The target is the RNA-binding protein KhpA from Candidatus Levybacteria.

Target sequence: MKDKLVTLVKSIVEQEDKVEVEESSEGGVVNLTIKVDPEEIGKVIGKGGKVIKSLRNVMKIAAMKQNIKVFVNLAENPQ

Starting antibody Fv, numbered sequentially along each chain: VH: EVQLQQSGAELVKPGASVKLSCTASGFTIKFQYIHWVKQRPEQGLEWIGRIYPKEGDTRYDPKFQGKATITADTSSNSAYLQVSSLTSEDTAVYYCARLTNEYLVLDYWGQGTSVTVSS VL: DIQMTQTTSSLSASLGDRVTISCRASQDAGGLVNWYQQKPDGTVKLLIYYAASLQSGVPSRFSGSGSGTDYSLTISNLEQEDVATYFCQQFLKYPLTFGGGTKLEIK

A model of the two together, with the target as the first chain:
Amino acid sequence: MKDKLVTLVKSIVEQEDKVEVEESSEGGVVNLTIKVDPEEIGKVIGKGGKVIKSLRNVMKIAAMKQNIKVFVNLAENPQ
Amino acid sequence: EVQLQQSGAELVKPGASVKLSCTASGFTIKFQYIHWVKQRPEQGLEWIGRIYPKEGDTRYDPKFQGKATITADTSSNSAYLQVSSLTSEDTAVYYCARLTNEYLVLDYWGQGTSVTVSS
Amino acid sequence: DIQMTQTTSSLSASLGDRVTISCRASQDAGGLVNWYQQKPDGTVKLLIYYAASLQSGVPSRFSGSGSGTDYSLTISNLEQEDVATYFCQQFLKYPLTFGGGTKLEIK
């Protein structure tokens, strides 16, 4: 799960080396938290939230194949 | 339905402290940031600080360090703002607001609590 | 800290007008600027996030634009219910900071 999301986020942002995804699991629930360069969080969200919604949908489908629930979150942005 | 219900208006004396509450329904505050914002009469909005209730992690505007204390109780699904050593400058409406980690926006605000500091 | 400036503190317009409220950041805010509506009763609602994204449930006559240091909120086809004070807010750096507000009245 984590590596798939890292790959997707790196395809969206310029500063690929600043992409981090933290994974936290309890039971069948996986929380993935995206961290990017603070100035690029707008690219990850996209206009009207379209980019982050697409990321969530892709990860939901991948999670269903493994019988887990996944939540995709954004790290606190203000520095 | 998401709501933040704030405690009622306060009339308090200078030098005292007040503790304001913000109770969530329709979501659990444990995994969301709760922010507090001050608005003096006929003034703009000032950010006070925020808490991440799961860890009790807080951050404040330096102007409110030592003046404001933000706490949370996940069992009552509530966040709190304590304002100490009250002066007339603390007369304001105090808002709580949720920062959702889905979009990192303050998407739901409480109705505000009026605090009047009067001798 | 990033200071947000709304040079127009009050604005009077007629029903059906198109109005634009300006907001300037003291440094590049990276498009991380939100707009809020505060009704006369004190109720605060998010209108626009990240310069131009419309919050769910907000009428499409509201729009936002801008980048860098210059941002604006536009209300097309002004309605009586739009009587409010409008605040911009940067979300790039702590402490979060708000513009001074622009009070909109219907004449």

All structures and binding changes described here are computed predictions, not laboratory measurements.

## Variant 1: Both third loops

Heavy-chain N101P in CDR-H3 and light-chain L96Y in CDR-L3 are together predicted to diminish binding. Originally, N101 rests against target N73 and shares a backbone hydrogen bond with target L74, while L96 contacts target P78. The variant cannot be placed reliably, leaving the cause unclear. The starting design remains the current lead.

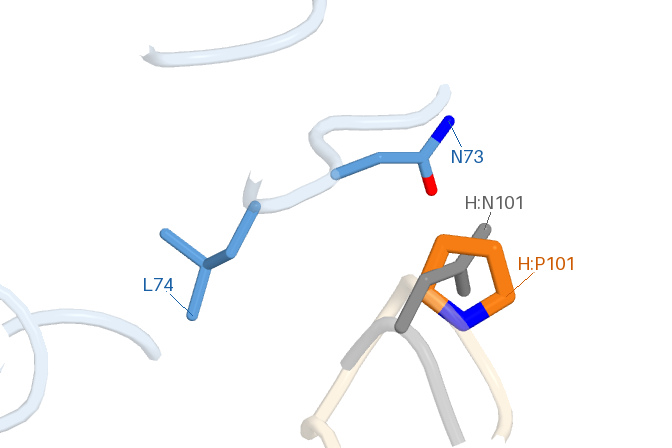
Heavy-chain N101P beside target N73 and L74, with the old side chain gray, the new one orange and target residues blue. Only one of the repeated predictions is pictured each time, with dashes for its possible hydrogen bonds; the text counts only contacts that most of the models share.

## Variant 2: Larger aromatics

Pairing heavy-chain L104Y in CDR-H3 with light-chain S53W in CDR-L2 is predicted to diminish binding. L104 nestles among target I41, L74, A75 and N77, and S53 hydrogen-bonds to the backbone of target G48. Bulky rings may crowd these sites, though no dependable pose confirms this.

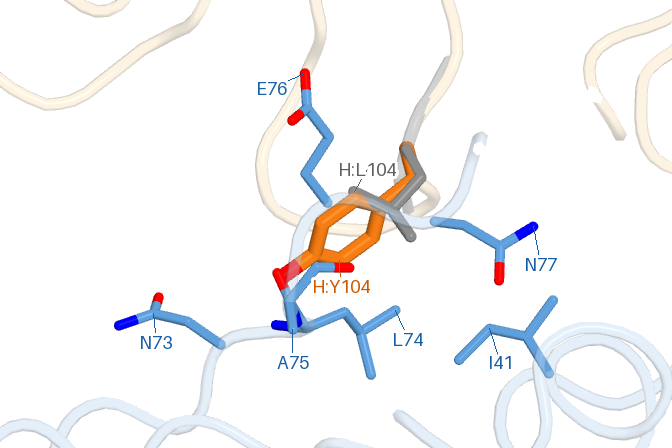
Heavy-chain L104Y, overlaid on the earlier pose, near target I41, L74, A75 and N77.

## Variant 3: Smaller polar residues

Heavy-chain Y33S and R50Q, in CDR-H1 and CDR-H2, diminish predicted binding. Both original residues engage target E76, the tyrosine by packing and the arginine through a salt bridge. The new arrangement is uncertain, but removing the ring and the positive charge plausibly leaves that glutamate poorly held.

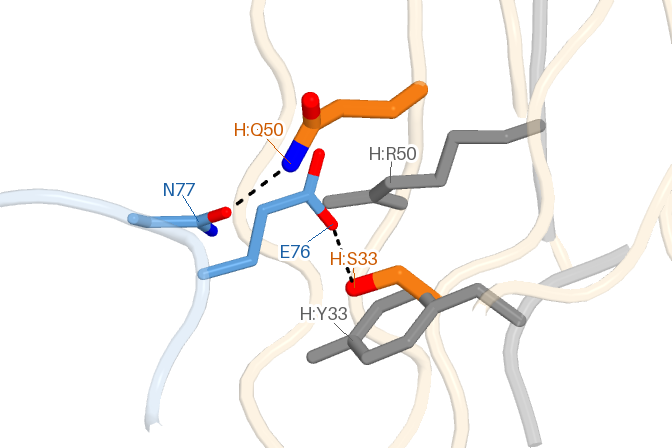
Heavy-chain Y33S and R50Q beside target E76 and N77.

## Variant 4: Rearranged charges

Heavy-chain E102R and Y103D in CDR-H3 accompany light-chain G30E in CDR-L1 and L96Y. The combination is predicted to boost binding and becomes the current lead.

Heavy-chain D103 trades the tyrosine's contact with target I52 for a salt bridge to target R56. Its neighbor R102 keeps a backbone hydrogen bond to R56, despite bringing like charges together. Light-chain E30 only grazes target G42 and K47, while light-chain Y96 exchanges contact with target P78 for packing and hydrogen bonding with E76.

The pose shifts: heavy-chain H35, R50 and L99 gain contacts with target E76, and light-chain F91 and Y94 leave P78. Better enclosure of E76 may help, but no substitution can be credited alone.

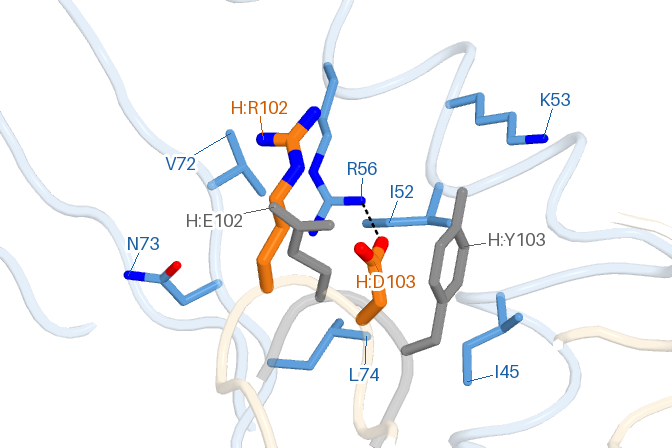
Heavy-chain E102R and Y103D near target I52, R56, N73 and L74.

## Variant 5: Both second loops

With heavy-chain D57H and light-chain Y50S, binding is predicted to diminish sharply. D57 in CDR-H2 only brushes target N77, whereas Y50 in CDR-L2 covers target I45, G48 and G49. Glycines leave backbone exposed for a flat ring to lie against, so losing the tyrosine is the likelier cause, although the variant's pose is unresolved.

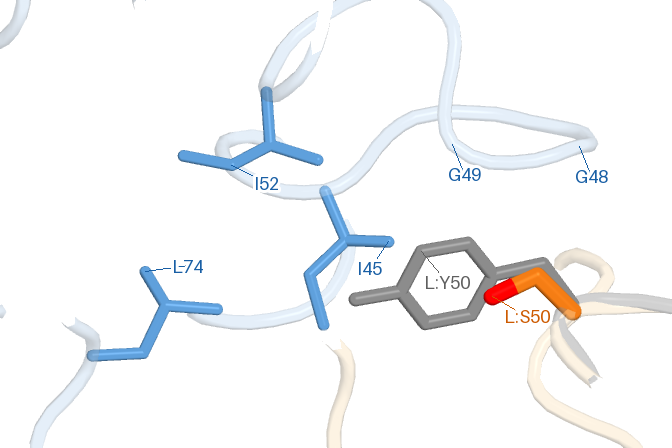
Light-chain Y50S, overlaid on the earlier pose, near target I45, G48 and G49.

## Variant 6: Proline and lysine

Heavy-chain N101P returns, now with light-chain L92K in CDR-L3. The pair is predicted to boost binding greatly, and both join the current lead.

P101 preserves the contact with target N73 and the backbone bond to L74, perhaps while stiffening the loop. K92 hydrogen-bonds to the backbone of target E39, where leucine had no stable contact. Heavy-chain R50 trades packing on target E76 for a bond to its backbone, and light-chain F91 reaches target I45. Both substitutions of variant 1 are now present, suggesting that their effects depend on context.

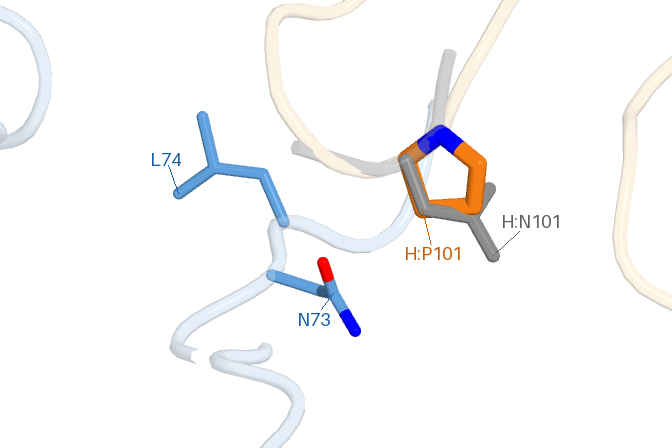
Heavy-chain N101P next to target N73 and L74.

## Variant 7: A light-chain pair

Light-chain S53V and K93R are predicted to boost binding, and both pass into the current lead. V53 settles against target G48, which serine by now only skims. In CDR-L3, R93 forms a salt bridge with target E39, where lysine had no lasting partner. Arginine's longer reach and broader charged group may explain the new bridge.

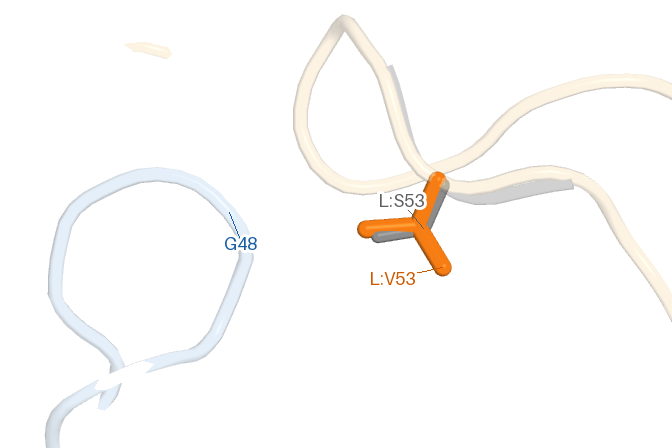
Light-chain S53V beside target G48.

## Variant 8: Amide side chains

Heavy-chain R102Q with light-chain G31N in CDR-L1 greatly diminishes predicted binding. Q102 keeps the backbone bond to target R56 and removes the charge repulsion, while N31 adds a glancing contact with target K47. These look harmless, so the cost may lie elsewhere: light-chain F91 leaves target I45, and light-chain Y96 loses its hydrogen bond to target E76.

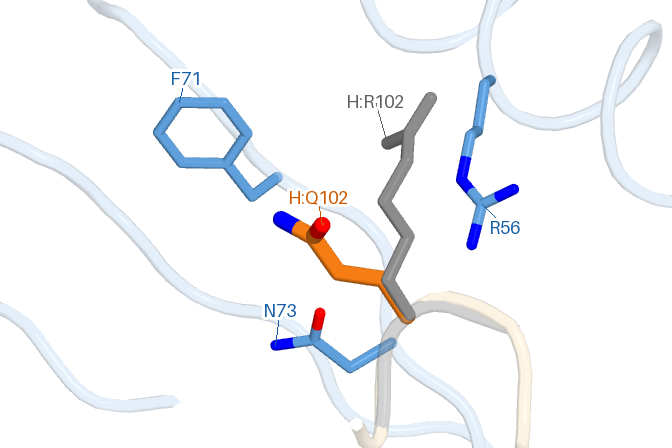
Heavy-chain R102Q with target R56, F71 and N73.

## Variant 9: Heavy-chain rings

Heavy-chain R59H in CDR-H2 and P101F are predicted to diminish binding substantially. H59 loses arginine's hydrogen bond to target N77 and scarcely reaches P78. F101 retains proline's contacts but lacks its backbone constraint. A less settled interface may result, since heavy-chain R50 loses its bond to the target E76 backbone and light-chain F91 leaves target I45.

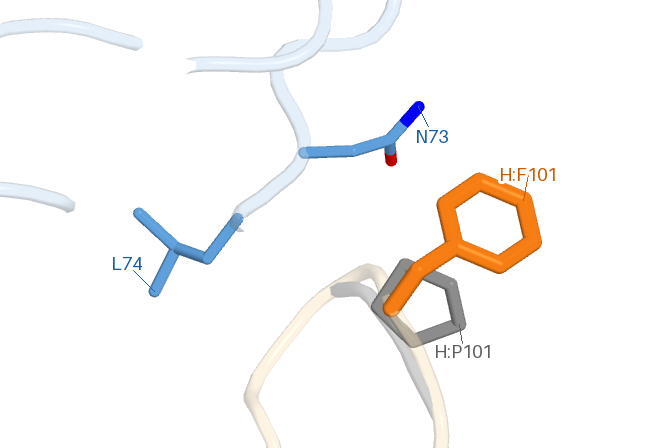
Heavy-chain P101F beside target N73 and L74.

## Variant 10: Another amide pair

Heavy-chain R102Q, this time with light-chain A52N in CDR-L2, is predicted to diminish binding steeply. Q102 keeps the backbone bond to target R56 and adds a hydrogen bond to N73, while N52 newly brushes target G48. The contacts do not explain the loss. Its recurrence suggests that arginine matters here, though R102Q is not isolated in either variant.

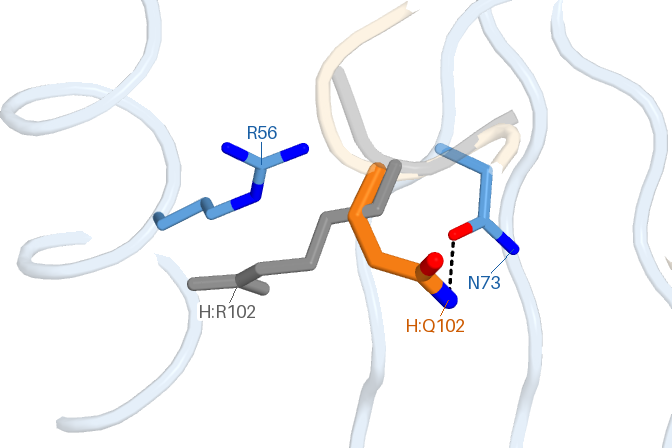
Heavy-chain R102Q near target R56 and N73.

## Variant 11: Across the heavy chain

Heavy-chain Y33K, D57L, R102A and L104N together diminish predicted binding severely. In the current lead, Y33 holds target E76, R102 bonds to target R56, and L104 lies against target I41, L74 and E76; D57 has no consistent partner. No reliable pose emerges, but polar asparagine probably suits the leucine's largely hydrophobic site poorly.

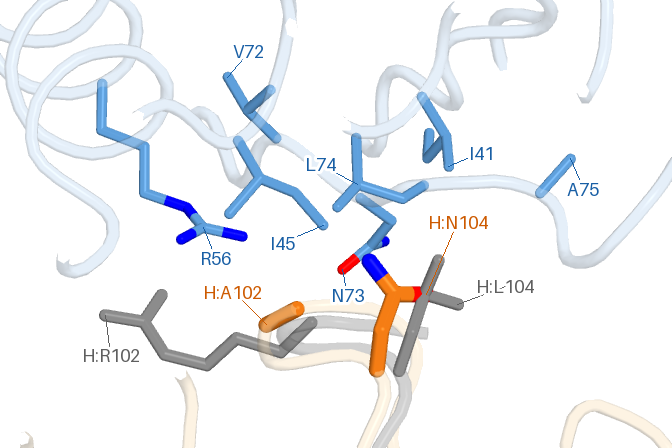
Heavy-chain L104N and R102A, overlaid on the earlier pose, near target I41, R56 and L74.

## Variant 12: Leucines and same-charge swaps

Heavy-chain R50L and D103E, with light-chain Y50L and R93K, are predicted to diminish binding greatly. The leucines remove the charge that pairs with target E76 and the ring covering target I45, G48 and G49. The other swaps reshape the salt-bridge partners of target R56 and E39. With the pose uncertain, any of these could contribute.

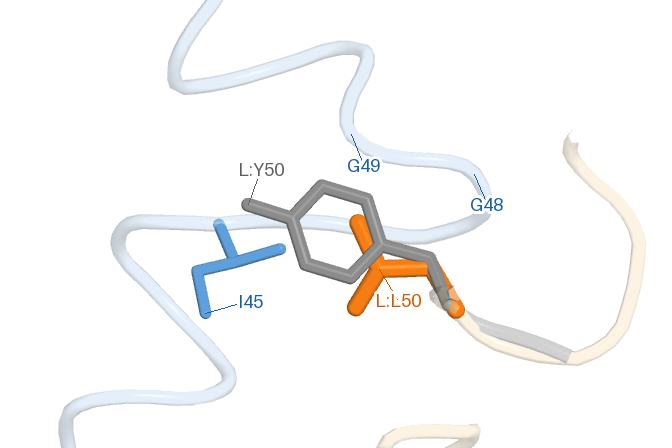
Light-chain Y50L, overlaid on the earlier pose, beside target I45, G48 and G49.

## Variant 13: Paired aspartates

Predicted binding diminishes sharply with heavy-chain P101D and light-chain Y96D. D101 maintains the contacts with target N73 and L74, but D96 loses tyrosine's hold on target E76. Heavy-chain Y33 and R50 also lose their bonds to that residue's backbone. A short, acidic side chain is probably a poor neighbor for the glutamate.

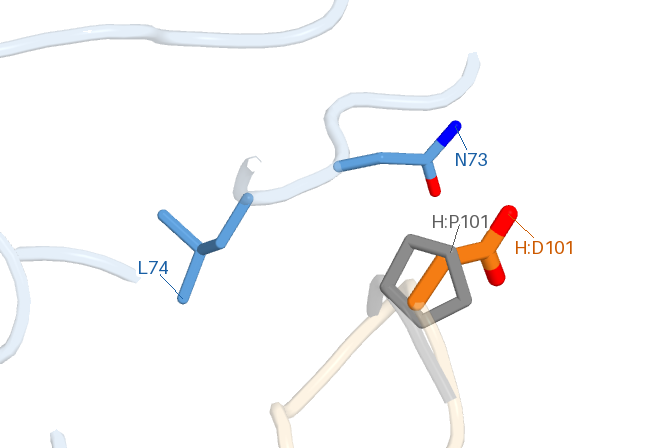
Heavy-chain P101D with target N73 and L74.

## Variant 14: Methionines and moved charges

Heavy-chain R102M joins light-chain L32M, R93T and Y96K, a set predicted to diminish binding substantially. M102 keeps the backbone bond to target R56, and M32 in CDR-L1 moves from target G42 and I45 to I41, which heavy-chain L104 no longer contacts. T93 loses the salt bridge to target E39. K96 replaces a hydrogen bond to target E76 with a salt bridge, apparently too little to offset the other changes.

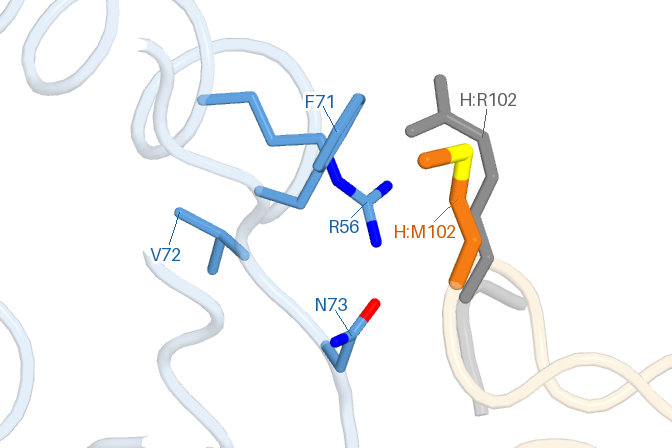
Heavy-chain R102M near target R56, F71, V72 and N73.

## Variant 15: Replacing tyrosines

Heavy-chain Y33E and light-chain Y96F are predicted to diminish binding severely. Both tyrosines press against target E76 and hydrogen-bond to it. Glutamate may repel that residue, and phenylalanine lacks the hydroxyl for a side-chain hydrogen bond, but there is no trustworthy pose to check either inference.

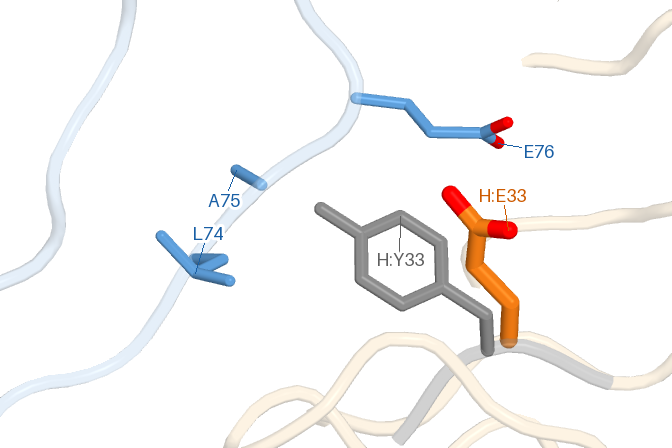
Heavy-chain Y33E beside target L74, A75 and E76.

## What KhpA wants from a binder

The best design is variant 7, predicted to bind far better than the start. It carries heavy-chain N101P, E102R and Y103D, and light-chain G30E, S53V, L92K, K93R and L96Y.

Final sequence: VH: EVQLQQSGAELVKPGASVKLSCTASGFTIKFQYIHWVKQRPEQGLEWIGRIYPKEGDTRYDPKFQGKATITADTSSNSAYLQVSSLTSEDTAVYYCARLTPRDLVLDYWGQGTSVTVSS VL: DIQMTQTTSSLSASLGDRVTISCRASQDAEGLVNWYQQKPDGTVKLLIYYAAVLQSGVPSRFSGSGSGTDYSLTISNLEQEDVATYFCQQFKRYPYTFGGGTKLEIK

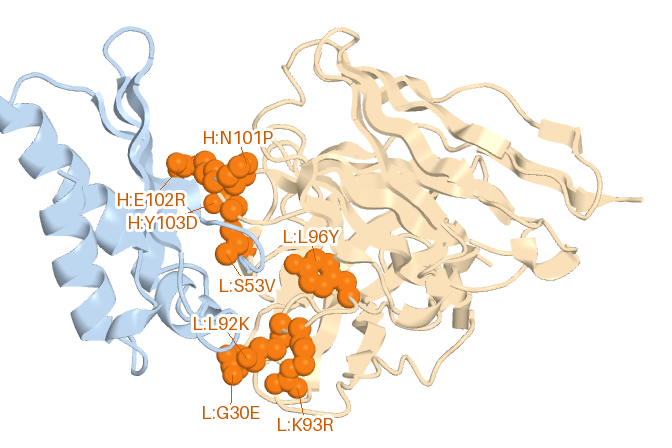
The final complex, with the target pale blue, the binder pale orange and side chains that differ from the start as orange spheres.

The predictions favor surrounding target E76 with hydrogen-bond donors, rings and a positive charge, supplied by heavy-chain Y33, H35 and R50 and light-chain Y94 and Y96. They also favor complementary charges elsewhere: light-chain K92 and R93 at target E39, and heavy-chain D103 at target R56.

In heavy-chain CDR-H3, the preferred combination has proline at 101 along target N73 and L74, leucine at 104 against target I41 and L74, and arginine at 102 despite the nearby positive charge. Light-chain L32, Y50, V53 and F91 provide hydrophobic and aromatic cover for target G42, I45, G48 and G49.

The predictions argue against removing the tyrosines or adding acids around target E76, replacing light-chain Y50 or heavy-chain R102, and putting bulky or polar residues at heavy-chain 104. Because every variant combines substitutions, these preferences are best supported as a set.